Designing a helical minibinder against an RCK C-terminal domain-containing protein

The starting design is an 89-residue minibinder with three helices, and the prediction finds no settled way for it to sit on its target, an RCK C-terminal domain-containing protein. All the structures and outcomes here are computed, and none has been confirmed by experiment.

Target: MARPWEADPKTGFKRRLGVSPQDLGVTTDNPDCPDIWELENGDVAVIGRDLTDSLGRRLPDGVSIGTDERLVVIPRSMLIAAKGYIPSV

Starting design: SREEIRDAADDRLEEAAGIMRFVSEIARRKRGNPRAEELRKRGSKVMARIVRLAEAIVRVEDSGERARLTRELNRSLVELKRIAEEIAQ

This is the structural model for those sequences.
Amino acid sequence: MARPWEADPKTGFKRRLGVSPQDLGVTTDNPDCPDIWELENGDVAVIGRDLTDSLGRRLPDGVSIGTDERLVVIPRSMLIAAKGYIPSV
Amino acid sequence: SREEIRDAADDRLEEAAGIMRFVSEIARRKRGNPRAEELRKRGSKVMARIVRLAEAIVRVEDSGERARLTRELNRSLVELKRIAEEIAQ
């Protein structure tokens, strides 16, 4: 059965949502930093610490992770910084 | 309540992030200007402090310590606003 939503691997990056990890002070210019981006197709890309093999083993009831999915974690400040760039909020 | 404390801290974080994004955008437009880069770096340090203060305000249980941290956060926000004003000149 086809899923109602599929990620588009051919879309591009449109704009960062919020402030760069460097300007939030969550990194010291290292290249591997959490981030949130709006994609050209309107979807959102999240780069975070991959905790699928730890937190993913302790999921709340009714929550599951698909074979092509990962559980990623980002700093709270990063999500708060992105809030004003979400058009429908 | 703790929820009210977190909401207030989040509001300050969102305000600070907006100011820092403005600082970063101006610095990009003035690429190569040593003063603008210095102001952006100072802004990032202030932003990092604001993030840590906001986190601490939610965690502490002592109302006196929370009031002290809140005053520091407010002073840091004023400093960030001054950096934004200066870089815009």

Each step edits the best design so far, the incumbent, and is judged against it. Edits are always to the binder, and target residues are labelled as such.

1. The first edit is S44R in helix 2, where the serine has no assignable partner because the binder is not yet docked. Predicted binding is stronger, and the variant becomes the incumbent. R44 lies against target Q22 and D23 and forms a salt bridge with the aspartate. A long, positive side chain reaching an exposed carboxylate probably gives the binder an anchor.

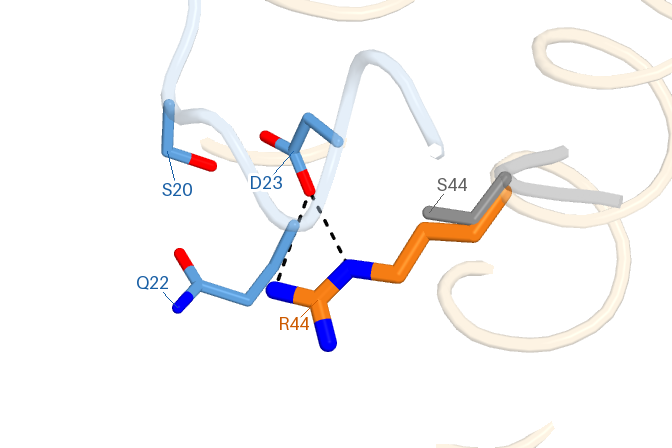
S44R beside target S20, Q22 and D23, with the old side chain in gray, the new one in orange and target residues in blue. Only one of the repeated predictions is pictured each time, with dashes for its possible hydrogen bonds; a bond that most other predictions lack is treated as absent in the text.

2. Next comes R28E/V58I, in helices 1 and 2, where neither original residue touches the target consistently. The pair strengthens predicted binding and is kept. E28 stays clear, I58 just reaches target R76, and binder V51 now rests on target L24. The extra methyl group may improve the fit of helix 2, but its effect cannot be separated from that of the charge reversal.

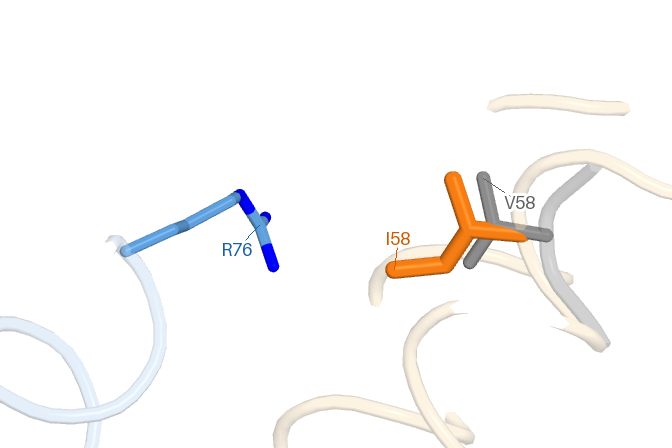
V58I beside target R76.

3. L13A/R44N shortens two interface residues: L13 in helix 1 sits against target S77 and I80, and R44 holds the bridge to target D23. Predicted binding is weaker, so the incumbent stays. The binder shifts, with A13 retaining only target I80 and N44 hydrogen bonding to target Y85. Helix 1 finds new contacts along target K83 to Y85 but gives up others, including A81 and D23. Losing nonpolar bulk, the salt bridge or both could explain the slip.

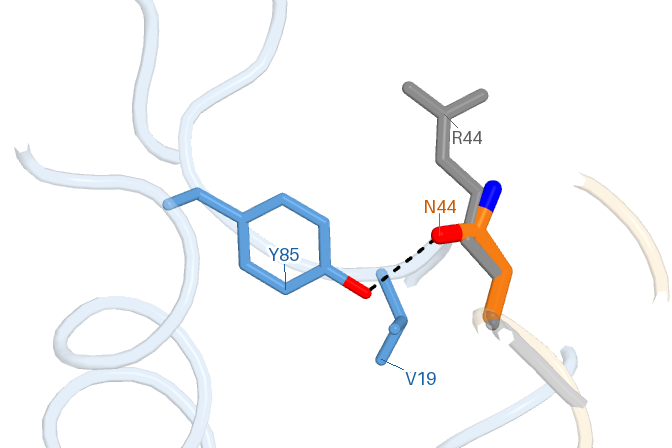
R44N with target V19 and Y85, the old binder superposed on the new pose.

4. K41E reverses a charge on helix 2 at a residue with no regular target partner. Predicted binding is essentially unchanged, and the edit is not kept. The glutamate finds no partner either, which suggests that charge matters little at this spot.

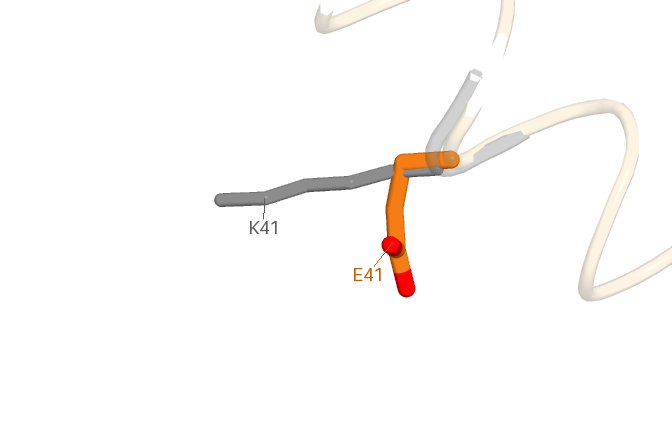
K41E, with no target residue near enough to draw.

5. This step combines L13R/R21E/E55A. L13 covers target S77 and I80, and E55 in helix 2 grazes target S77. R21 in helix 1 leans on target G18 and Y85 and hydrogen bonds to the glycine's backbone. Predicted binding is much weaker, and the variant is dropped. The binder no longer has a reliable placement. Plausibly a charge at 13 suits the greasy isoleucine poorly, and glutamate at 21 cannot donate to a backbone carbonyl, but no edit is isolated.

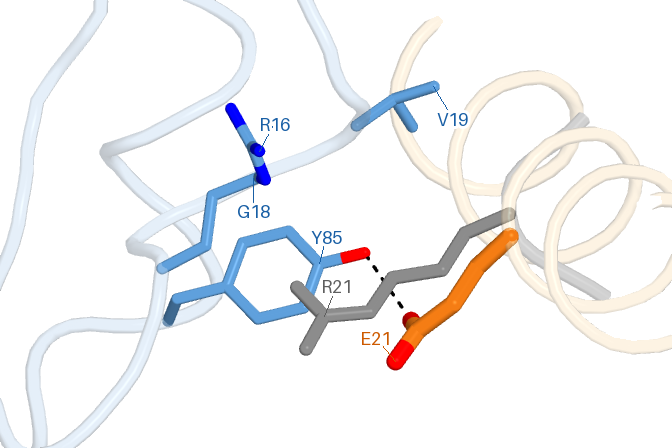
R21E among target R16, G18, V19 and Y85.

6. R44S/I58V restores two starting residues, replacing the arginine on target Q22 and D23 and the isoleucine that brushes target R76. The result is weaker predicted binding, and the incumbent stands. S44 only skims Q22 and D23, V58 falls out of contact, and binder E14 loses its hydrogen bond to the backbone of target G84. Given step 1, the missing salt bridge is the likeliest cause.

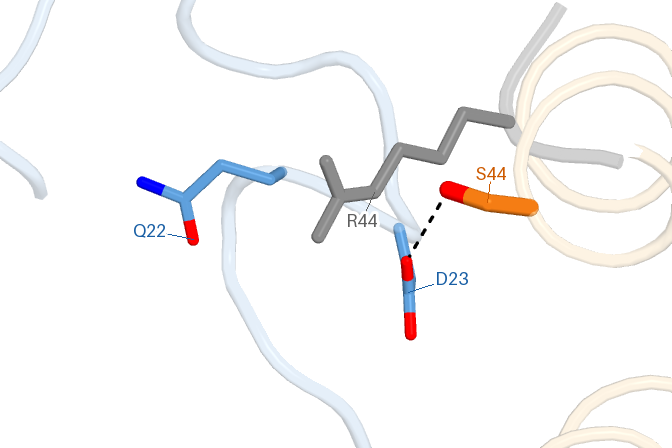
R44S beside target Q22 and D23.

7. V78A trims a helix 3 residue that makes no lasting target contact. Predicted binding hardly moves, so valine stays. The alanine is also off the interface, and although R44 loses some packing against target D23, this has no evident cost.

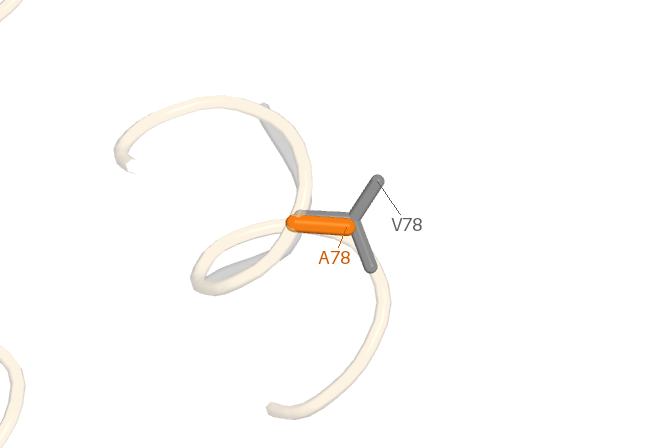
V78A, with no target residue in drawing range.

8. E14M/S24N alters two polar residues of helix 1. E14 lies along target K83 and hydrogen bonds to the backbone of target G84, while S24 hydrogen bonds to target D23. Predicted binding becomes far weaker, and both edits are discarded. No dependable pose remains. Methionine removes a negative charge beside a lysine, and asparagine may be too large for the serine's place; either could be responsible.

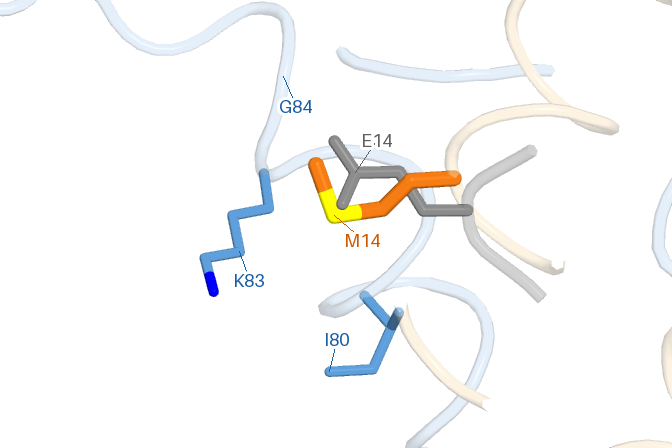
E14M near target I80, K83 and G84.

9. R21I/R40K replaces two arginines. R21 touches target Y85 and hydrogen bonds to the backbone of target G18, and R40 in helix 2 forms a salt bridge with target D23. Binding is predicted to be weaker, leaving the incumbent in place. I21 nestles against target G18, V19 and Y85, but its side chain cannot hydrogen bond. K40 scarcely reaches D23, and E14 again loses its bond to target G84. The added nonpolar contact apparently does not repay the lost polar ones.

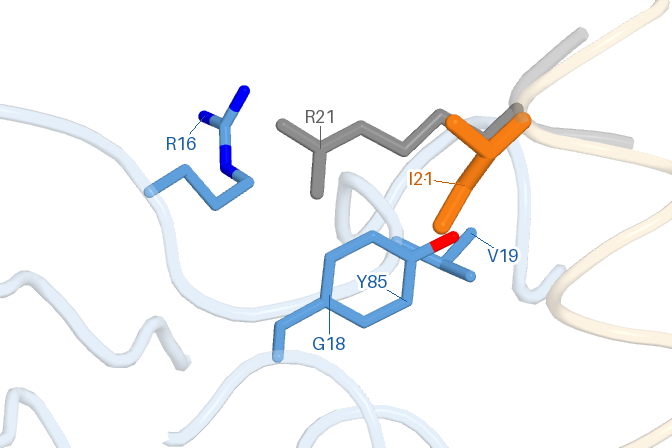
R21I among target R16, G18, V19 and Y85.

10. In G18P/N33D, the binder's G18 in helix 1 lightly touches target Y85, while N33 sits in a loop with no persistent contact. Predicted binding comes out stronger, giving a new incumbent. P18 touches Y85 just as lightly, D33 remains clear, and the bond from E14 to target G84 disappears. The contacts do not explain the gain, and proline within a helix is usually disruptive.

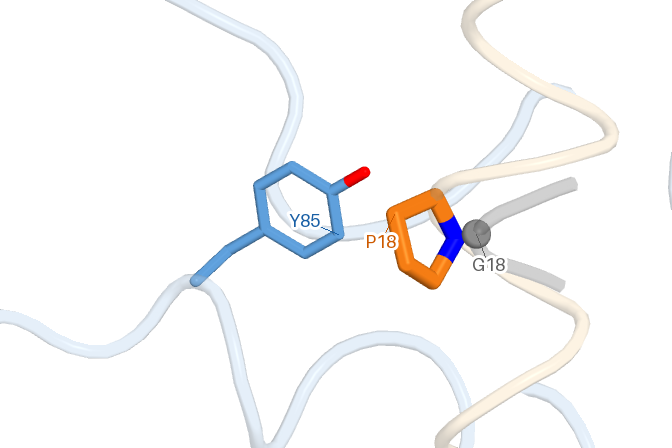
G18P beside target Y85.

11. R21N shortens an arginine that now hydrogen bonds to the backbones of target R16 and G18 and rests on target Y85. Predicted binding stays about level, and the edit is not adopted. N21 keeps the bond to G18, adds one to Y85 and touches target V19. Hydrogen bonding therefore seems to matter more here than length or positive charge.

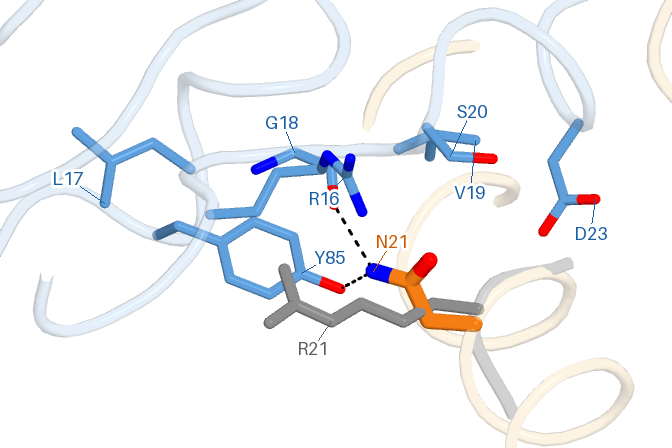
R21N with target R16 through S20, D23 and Y85.

12. D10Y puts an aromatic ring in helix 1 where the aspartate forms a salt bridge with target R76 and touches target I80. This weakens predicted binding and is rejected. Y10 lies against both residues and hydrogen bonds to R76, and binder R6 is no longer close to that like charge. Even so, a neutral ring appears to be a poor substitute for the ion pair.

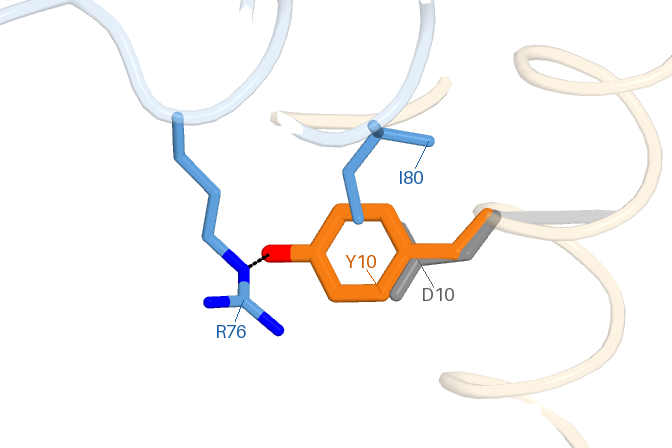
D10Y beside target R76 and I80.

13. M20I introduces a branched side chain in helix 1, where the methionine leans on target D23. There is no appreciable change in predicted binding, so the incumbent keeps methionine. I20 touches target V19 as well as D23, and either nonpolar residue seems to serve.

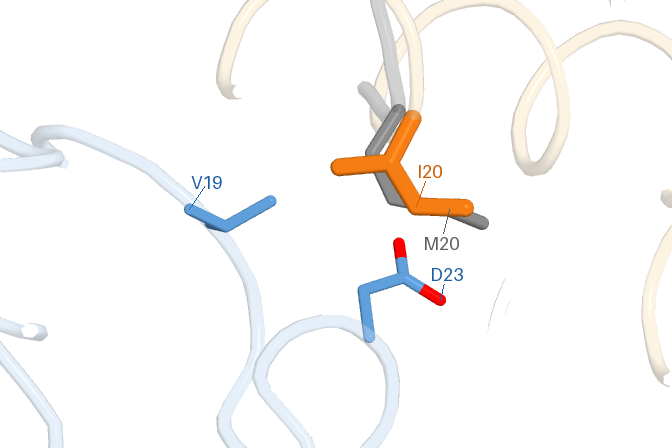
M20I beside target V19 and D23.

14. L13Q/E14S changes the leucine on target S77 and I80 and the glutamate now salt-bridged to target K83. Predicted binding is weaker, and neither edit is retained. Q13 keeps the leucine's neighbors, S14 hydrogen bonds to the backbone of target I80, and binder D11 takes over the bridge to K83. The substitute bridge may be poorer, or polar glutamine may suit I80 less well than leucine does.

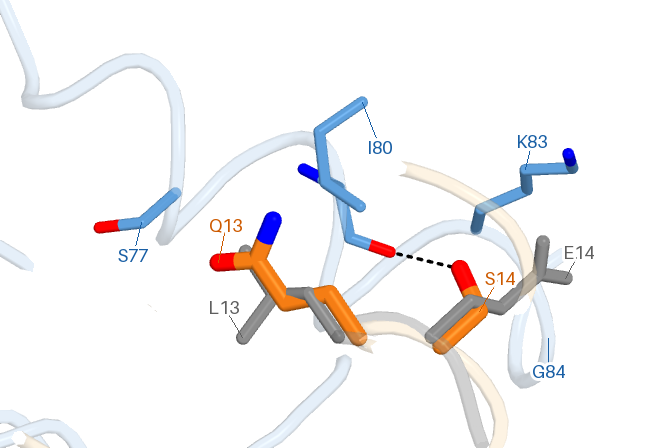
E14S and L13Q with target S77, I80, K83 and G84.

15. D10Q swaps the aspartate that pairs with target R76 and touches target I80 for a neutral amide. The change gives weaker predicted binding, and aspartate stays. Q10 still touches I80 and hydrogen bonds to R76. Tyrosine and glutamine both preserve the partners but remove the charge, which points to the salt bridge as the useful feature.

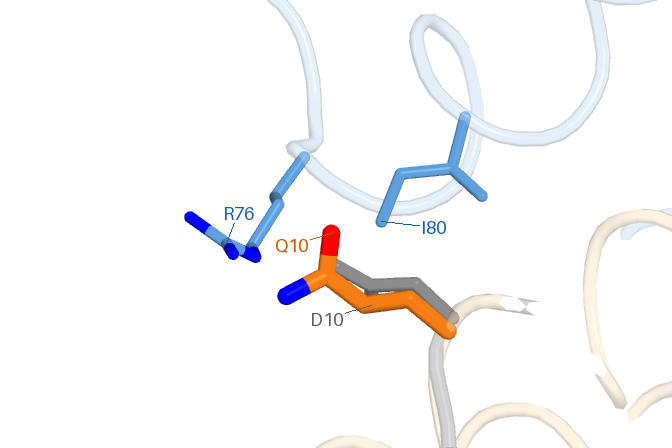
D10Q beside target R76 and I80.

16. M20I/R21N/A54N joins two earlier edits to one in helix 2. M20 rests on target D23, R21 engages target R16, G18 and Y85, and A54 has no regular partner. Together they yield stronger predicted binding and become the incumbent. I20 touches target V19 and D23, N21 hydrogen bonds to target G18 and Y85, and N54 hydrogen bonds to target R76. I58 settles against R76 and E14 regains its bond to target G84, while R44 leaves target Q22. Since the first two edits were each neutral alone, N54 is the likeliest source of the gain, though the three may cooperate.

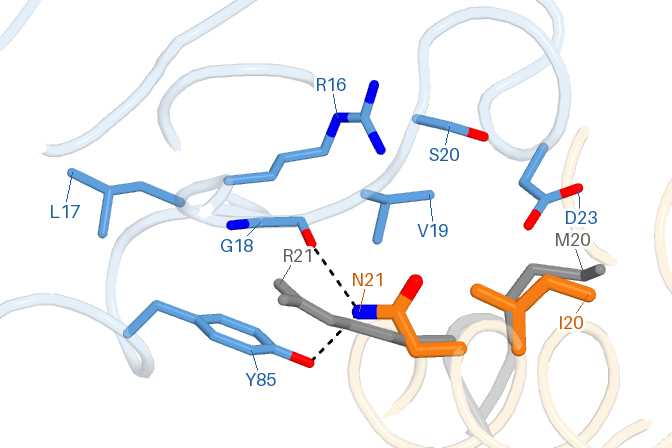
R21N and M20I with target R16 through S20, D23 and Y85.

17. A48I enlarges a helix 2 alanine that only grazes target L24 and G25. Predicted binding is stronger, and the edit is kept. I48 sits against G25, binder R52 hydrogen bonds to that glycine's backbone, and R44 returns to target Q22, although V51 loses contact with target S77. Glycine has no side chain, so the isoleucine probably fills room that alanine left empty.

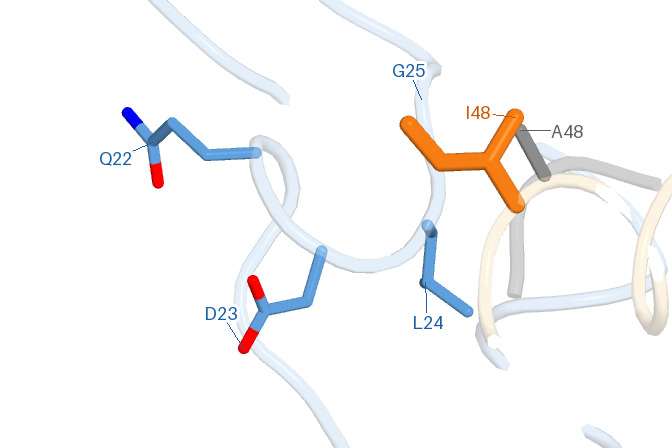
A48I beside target Q22, D23, L24 and G25.

This last incumbent is the best design overall. It carries G18P/M20I/R21N/R28E/N33D/S44R/A48I/A54N/V58I, has a confidently modelled interface, and is predicted to bind far more strongly than the start.

Final design: SREEIRDAADDRLEEAAPIINFVSEIAERKRGDPRAEELRKRGRKVMIRIVRLNEAIIRVEDSGERARLTRELNRSLVELKRIAEEIAQ

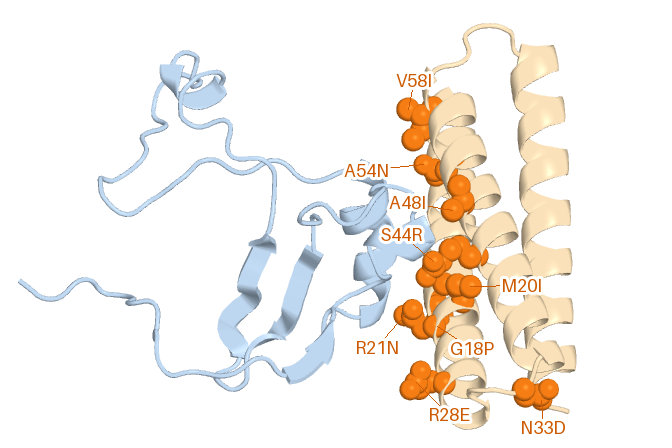
The final complex, with the target in pale blue, the binder in pale orange and side chains that differ from the start as orange spheres.

The predictions favor a binder that meets this target with helices 1 and 2 and matches its exposed charges. Target D23 takes arginines at binder 44 and 40 and a hydrogen bond from serine at 24. Target R76 favors aspartate at 10, with asparagine at 54 and isoleucine at 58 alongside, and target K83 pairs with glutamate at 14. The evidence is cleanest at 44 and 10, where single edits show the effect.

Between these anchors, the favored designs place nonpolar side chains: leucine at 13 on target I80, alanine at 17 on target A81, methionine or isoleucine at 20 near target D23, valine at 51 on target L24 and isoleucine at 48 over target G25. Position 21 suits a donor for the target G18 backbone, either arginine or asparagine. The predictions disfavor trading salt bridges for neutral contacts and, less certainly because those edits came in groups, shrinking 13 or making it polar, enlarging 24, or putting an acidic or nonpolar residue at 21. Positions 41 and 78, off the interface, appear indifferent to the edits tried.